# A nanobody against a Desulfovibrio response regulator

The nanobody covered a mostly helical face of a two-component system response regulator from Desulfovibrio. Exposed leucine and isoleucine side chains lay there among charged residues, bordered by loops.

Target sequence: MNHVASILLVEDERIIALEMKLHLQRLGYRVAASLSAGEQVLEQAAVLCPDLVLMDIMLAGSLDGIETVRRLRPACTAPVIFCTAYTDSETMLRARDVLPVAILTKPVDMEALRRAIREGLDPGAARP

Starting nanobody: QVQLVESGGGLVQAGGSLRLSCAASGYTSNITVSGWFRQAPGKEREGVAAMNWESGSALYADSVKGRFTISRDKGKNTVYLQMDSLKPEDTATYYCAALLALPDGLYKEQWGQGTQVTVSS

The predicted pose of the binder on its target:
């Protein structure tokens, strides 16, 4: 392969982050960083914009994943996939407003994740 | 309500082997994933292996693949990390961790106290 897609993983539970990172590596992706707070994302992704962001809605710190994406967009337009345990209508409306590639519910089905990543990395896909 | 206790750490020469154990006690029926993490002095804790509890299916960080093996004994509620071909870079405190499933699709991490592994060159 001439290019290994880089994924930023944002998840505050360390075991979930480890499991997800190892699955992504097994699928052939590079995990550029594994971060736990929206503030970290804003500091790092603006400098090192990845090919895709895999974002939990609930994060450590003061920002949730949705607000983090909203603030990230001016500096980095990488496609975003949300992973969340929360499926209430208010959270879903907020998440859809930032135009993610997909919203996956926890526990994440790894085949659904694989497909969502492939869709997000498709060169013909619309990007925000 | 779940307690994890690591054992089996120690001092070993480079190229040697150690087997770590992590005994789980308490209300263990909701453990879904077991994992091993390590932390060297002055560094952040990093994950080295994860295993689905029910199936035993395992995943490894690239830095340890082929040298470390995670496994479990369901009868003893114990998770193991077999560490072969050890390098000085493997020196760290090793932590056992478990992911507990909670109602409504939520999760909780449970951690052990850590066991020291020192690999001399």

Numbering runs sequentially along each chain, without an antibody scheme. The covered patch ran from target E13 to R26, flanked by the loops carrying A85, Y86, K106 and P107. All structures and effects here are model predictions, untested at the bench.

Each variant was compared with the parent, the best design up to that point. Swaps always refer to the binder.

## L59S and G105Y

Predicted affinity fell sharply. In CDR2, L59 had rested against target L22, H23 and R26, while G105 in CDR3 only grazed target A85 and K106. Serine gave up nonpolar surface and tyrosine added bulk, but the variant could not be placed reliably, leaving the cause uncertain.

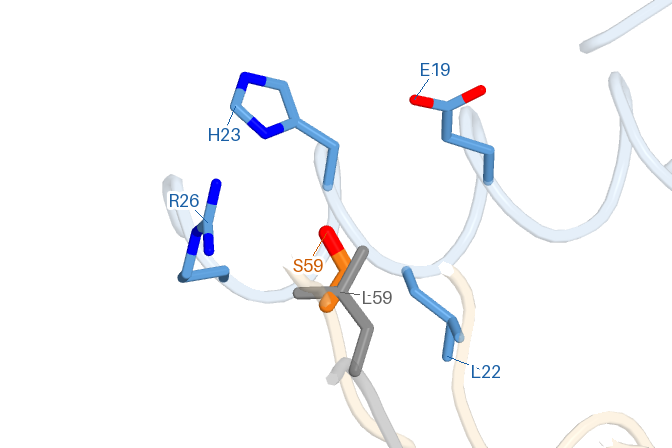
L59S beside target L22, H23 and R26, with the old side chain gray, the new one orange and target residues blue. The close-ups each come from a single predicted structure, whose polar contacts are dashed; the text goes by what most predictions agree on, which may be fewer bonds.

## L59Q and Y107F

This pair also had a much lower predicted affinity, with no dependable binding mode. Glutamine put a polar amide where leucine had met target L22, and phenylalanine removed the hydroxyl from Y107, a CDR3 neighbor of target I16. Either could have mattered.

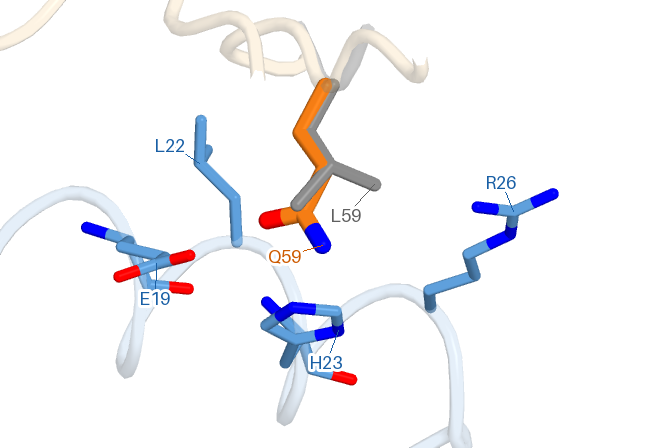
L59Q, laid onto the parent's pose, near target L22, H23 and R26.

## L99M and E109H

The result was a large drop in predicted affinity. In CDR3, L99 had covered target I15 and I16. E109 had hydrogen-bonded to the backbone of target R14 and I15, despite lying near the like-charged target E13. Histidine may have disrupted those bonds, but the variant's placement was too uncertain to tell.

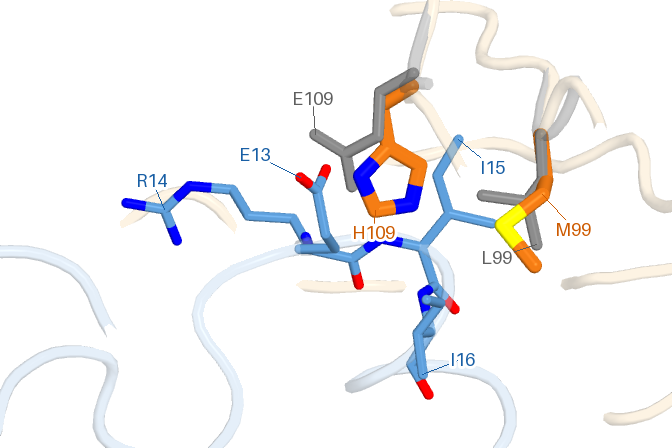
E109H and L99M, laid onto the parent's pose, with target E13, R14, I15 and I16.

## L106I, Y107F and E109D

Predicted affinity was lower despite the conservative chemistry. Binder L106 had leaned on target Y86 and was now branched closer to its backbone. Aspartate kept E109's charge with a shorter reach, and position 107 again lost its hydroxyl. No trustworthy pose emerged to separate these effects.

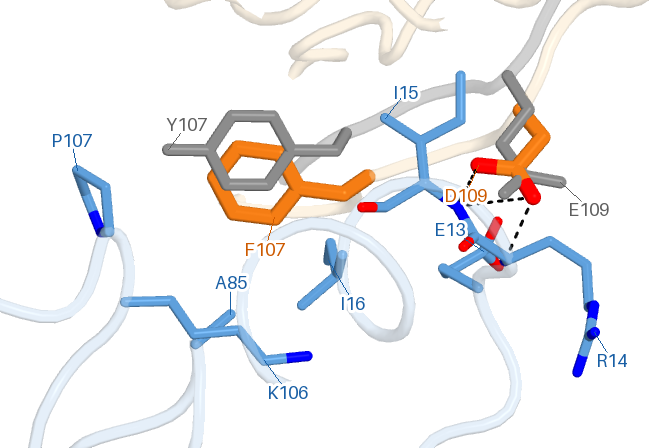
E109D and Y107F with target E13 to I16, A85, K106 and P107.

## A50L and A98M

These swaps left predicted affinity about the same. Leucine at CDR2 position 50 kept alanine's contact with target L18 and also reached E19, while CDR3 position 98 still only brushed target I15. The extra bulk brought no evident benefit, and the parent stayed.

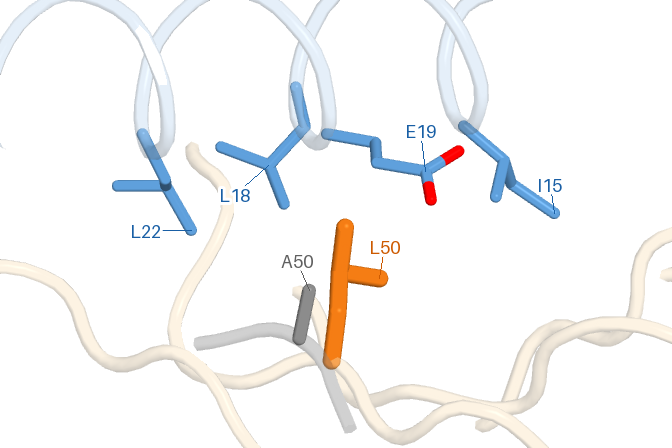
A50L among target I15, L18, E19 and L22.

## G105Y and Y107F

The variant came out lower in predicted affinity. A ring replaced the flexible glycine near target A85 and K106, possibly straining CDR3, and the ring beside target I16 became less polar. Without a reliable pose, neither swap could be singled out.

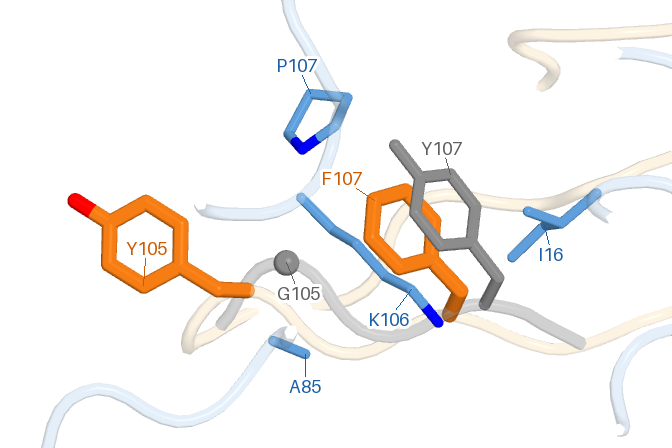
Y107F and G105Y near target I16, A85, K106 and P107.

## N52R and A98L

Predicted affinity rose substantially, and this variant became the parent. N52 in CDR2 had made no consistent contact, whereas arginine lay along target E19 and formed a salt bridge with it. Binder A50 now touched E19 too. Since L98 remained at the fringe of target I15, the charge pair was the likelier source of the gain.

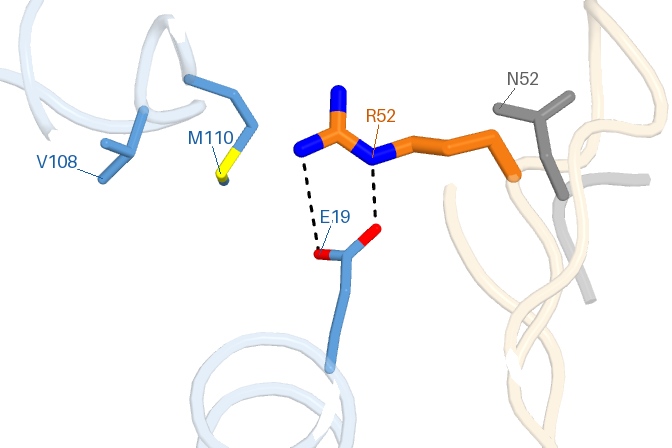
N52R with target E19, V108 and M110.

## V33I and A50L

Together these lowered predicted affinity. V33 in CDR1 had touched target I15 and E19, but isoleucine met only I15. L50 kept alanine's partners, target L18 and E19, while binder R52 lost its close fit against E19. Enlarging both residues may have crowded the arginine.

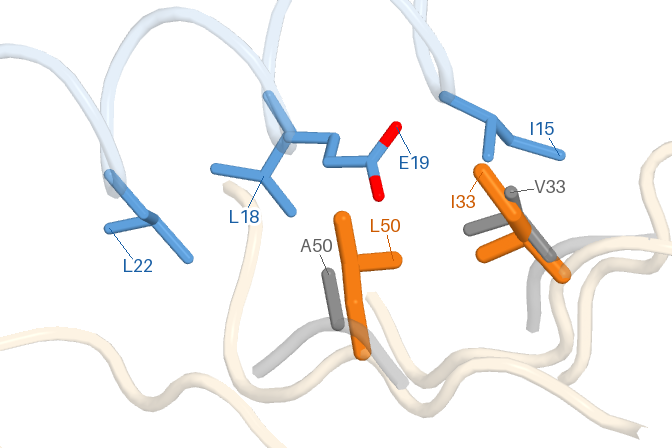
A50L and V33I beside target I15, L18, E19 and L22.

## A50V and E109F

Predicted affinity was far lower than the parent's. Valine added a branch beside target L18 and E19, and phenylalanine could not reproduce glutamate's hydrogen bonds to the backbone of target R14 and I15. Crowding was plausible at either site, though no convincing complex was obtained.

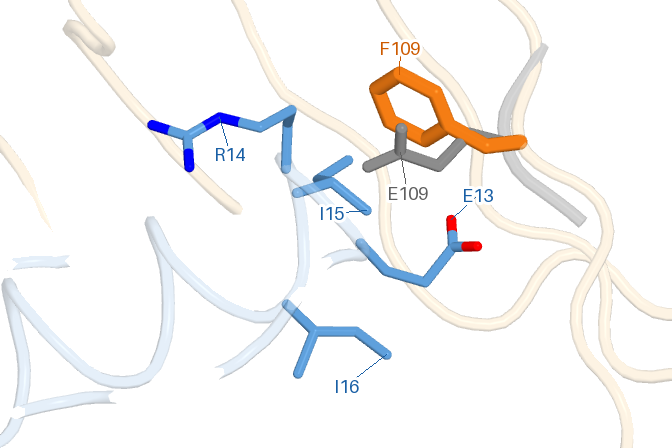
E109F near target E13, R14, I15 and I16.

## T32I, V33I and Y107L

Higher predicted affinity made this the next parent. In CDR1, T32 had lacked a regular partner, but isoleucine reached target P107, whose ring suits a nonpolar neighbor. I33 kept both target I15 and E19 this time, with alanine at binder position 50. Binder Y107 had by now shifted to target K106, and leucine preserved that contact. The new proline contact may have helped, although no swap was tested alone.

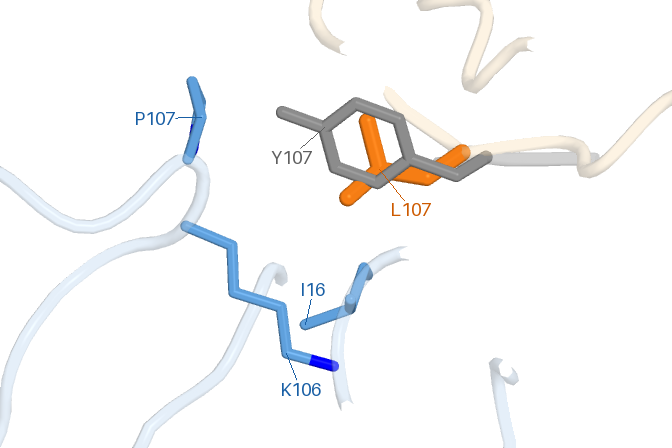
Y107L with target I16, K106 and P107.

## A101R and E109A

Predicted affinity rose again, and both swaps were carried forward. R101 in CDR3 just reached target K106 and P107, where alanine had made no lasting contact. A109 gave up the backbone hydrogen bonds but still touched target E13, now without charge repulsion. Framework R45 gained a hydrogen bond to the backbone of target R14. Removing the acid without adding bulk may explain why this variant succeeded where those with histidine, aspartate or phenylalanine had not.

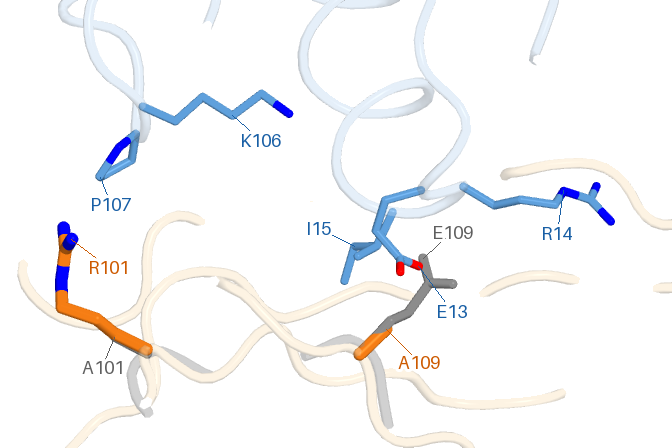
E109A and A101R with target E13, R14, I15, K106 and P107.

## I33L, S34A and D104G

There was little change in predicted affinity, so the parent was kept. L33 added target I16 to the existing contacts with I15 and E19. Position 34 still only skimmed target I15, and position 104 stayed clear of the interface. Either aliphatic isomer seemed acceptable at 33.

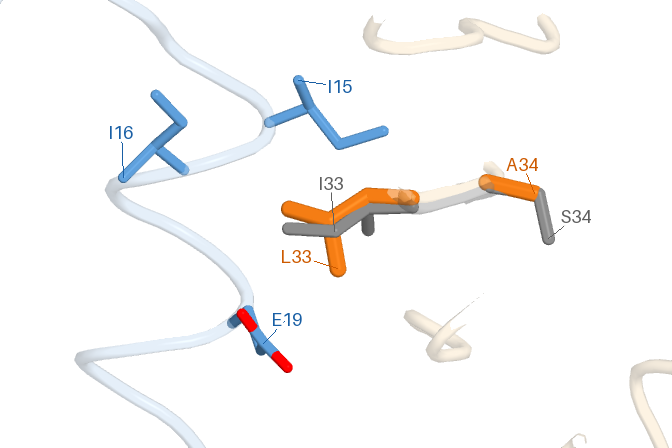
I33L and S34A beside target I15, I16 and E19.

## S34R and R52S

Predicted affinity dropped steeply. R52 had been making both the salt bridge to target E19 and a hydrogen bond to the backbone of target V108, and serine made neither. R34 found no stable partner. Binder A50 and L59 also lost touch with target E19 and H23, respectively, though R101 settled against target P107. The pattern supported an anchoring role for R52.

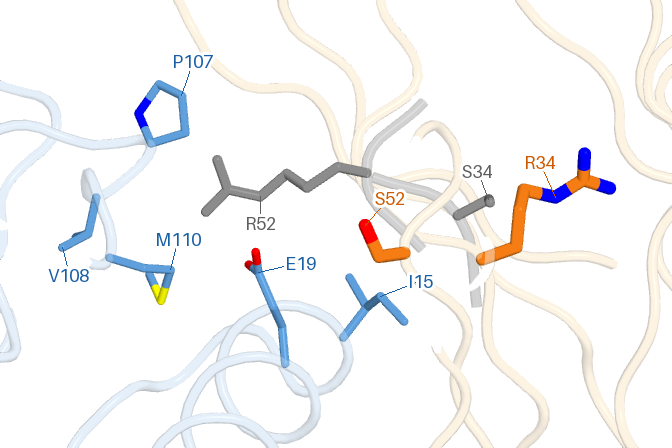
R52S and S34R with target I15, E19, P107, V108 and M110.

## I32V and G35N

A much lower predicted affinity followed. V32 still met target P107. In CDR1, G35 had only grazed target I15, whereas asparagine hydrogen-bonded to its backbone and pressed against both I15 and L18. Binder A50 lost target L18, suggesting that a polar side chain wedged into this hydrophobic patch cost more than its hydrogen bond returned.

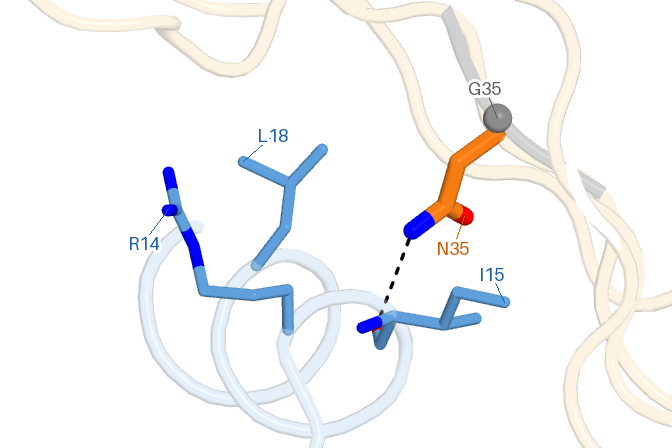
G35N against target R14, I15 and L18.

## A97N and R101G

Predicted affinity was essentially unchanged, and the parent stood. N97 in CDR3 contacted target I15 as alanine had, while G101 lost arginine's slight contacts. Elsewhere, the backbone of binder A58 hydrogen-bonded to target R26, and binder R45 no longer sat near the like charge of target R14. R101 thus looked dispensable, pointing to E109A for the earlier gain.

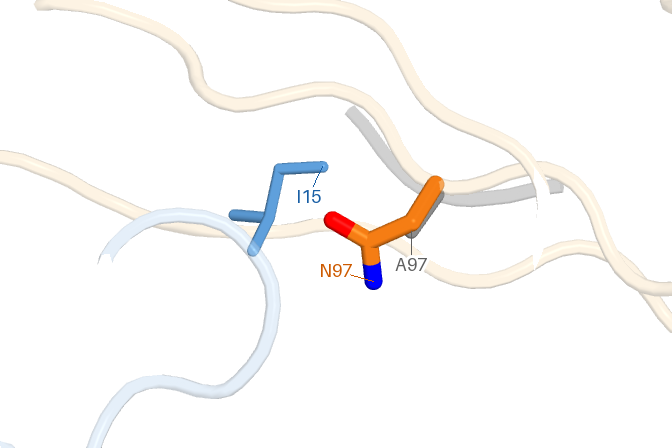
A97N beside target I15.

## L59A and L106F

This combination gave a lower predicted affinity. A59 retained target L22 and R26 but lost H23, while F106 met target Y86 as leucine had. The backbone bond from binder A58 to target R26 appeared here too. The smaller surface at 59 was a plausible cause, consistent with the serine and glutamine variants, though each carried a second swap.

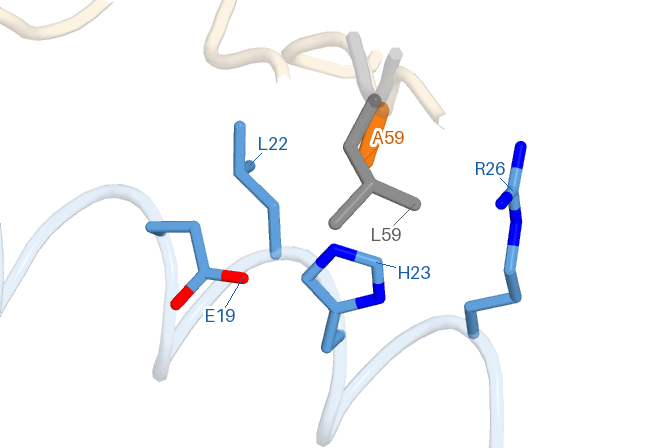
L59A with target E19, L22, H23 and R26.

## The best design

The variant that introduced A101R and E109A remained the best. It also carried T32I, V33I, N52R, A98L and Y107L, and had a confidently modelled interface and a far higher predicted affinity than the starting nanobody.

Final sequence: QVQLVESGGGLVQAGGSLRLSCAASGYTSNIIISGWFRQAPGKEREGVAAMRWESGSALYADSVKGRFTISRDKGKNTVYLQMDSLKPEDTATYYCALLLRLPDGLLKAQWGQGTQVTVSS

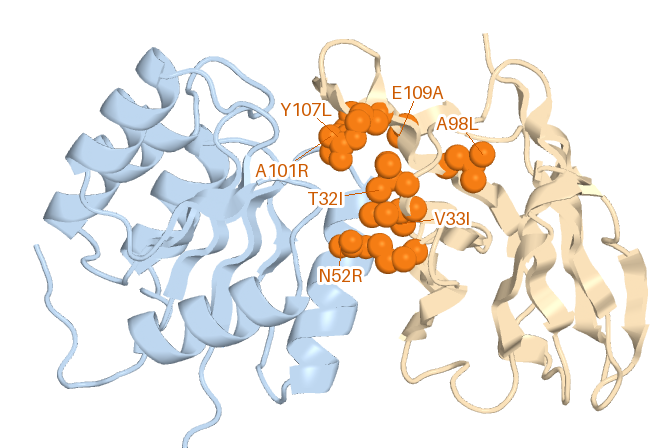
The final complex, with the target pale blue, the binder pale orange and side chains that differ from the start as orange spheres.

## What this target wants

The predictions favored nonpolar cover for target I15, I16 and L18, supplied by binder I33, F37, A50, A97 and L99, with framework F37, R45 and W111 around target R14. They favored arginine at binder position 52, pairing with target E19 and reaching the V108 backbone, and a small neutral residue at 109 beside target E13.

Around the rim, the preferred side chains were aliphatic: binder L59 against target L22, H23 and R26, I32 against P107, L106 against Y86, and L107 against A85 and K106.

The predictions argued against losing R52, shrinking L59 or making it polar, and placing an acid or a ring at 109. They also discouraged filling the space at G35, putting tyrosine at 105, or enlarging positions 33 and 50 together. Because swaps always came in groups, these single-position preferences remain inferences.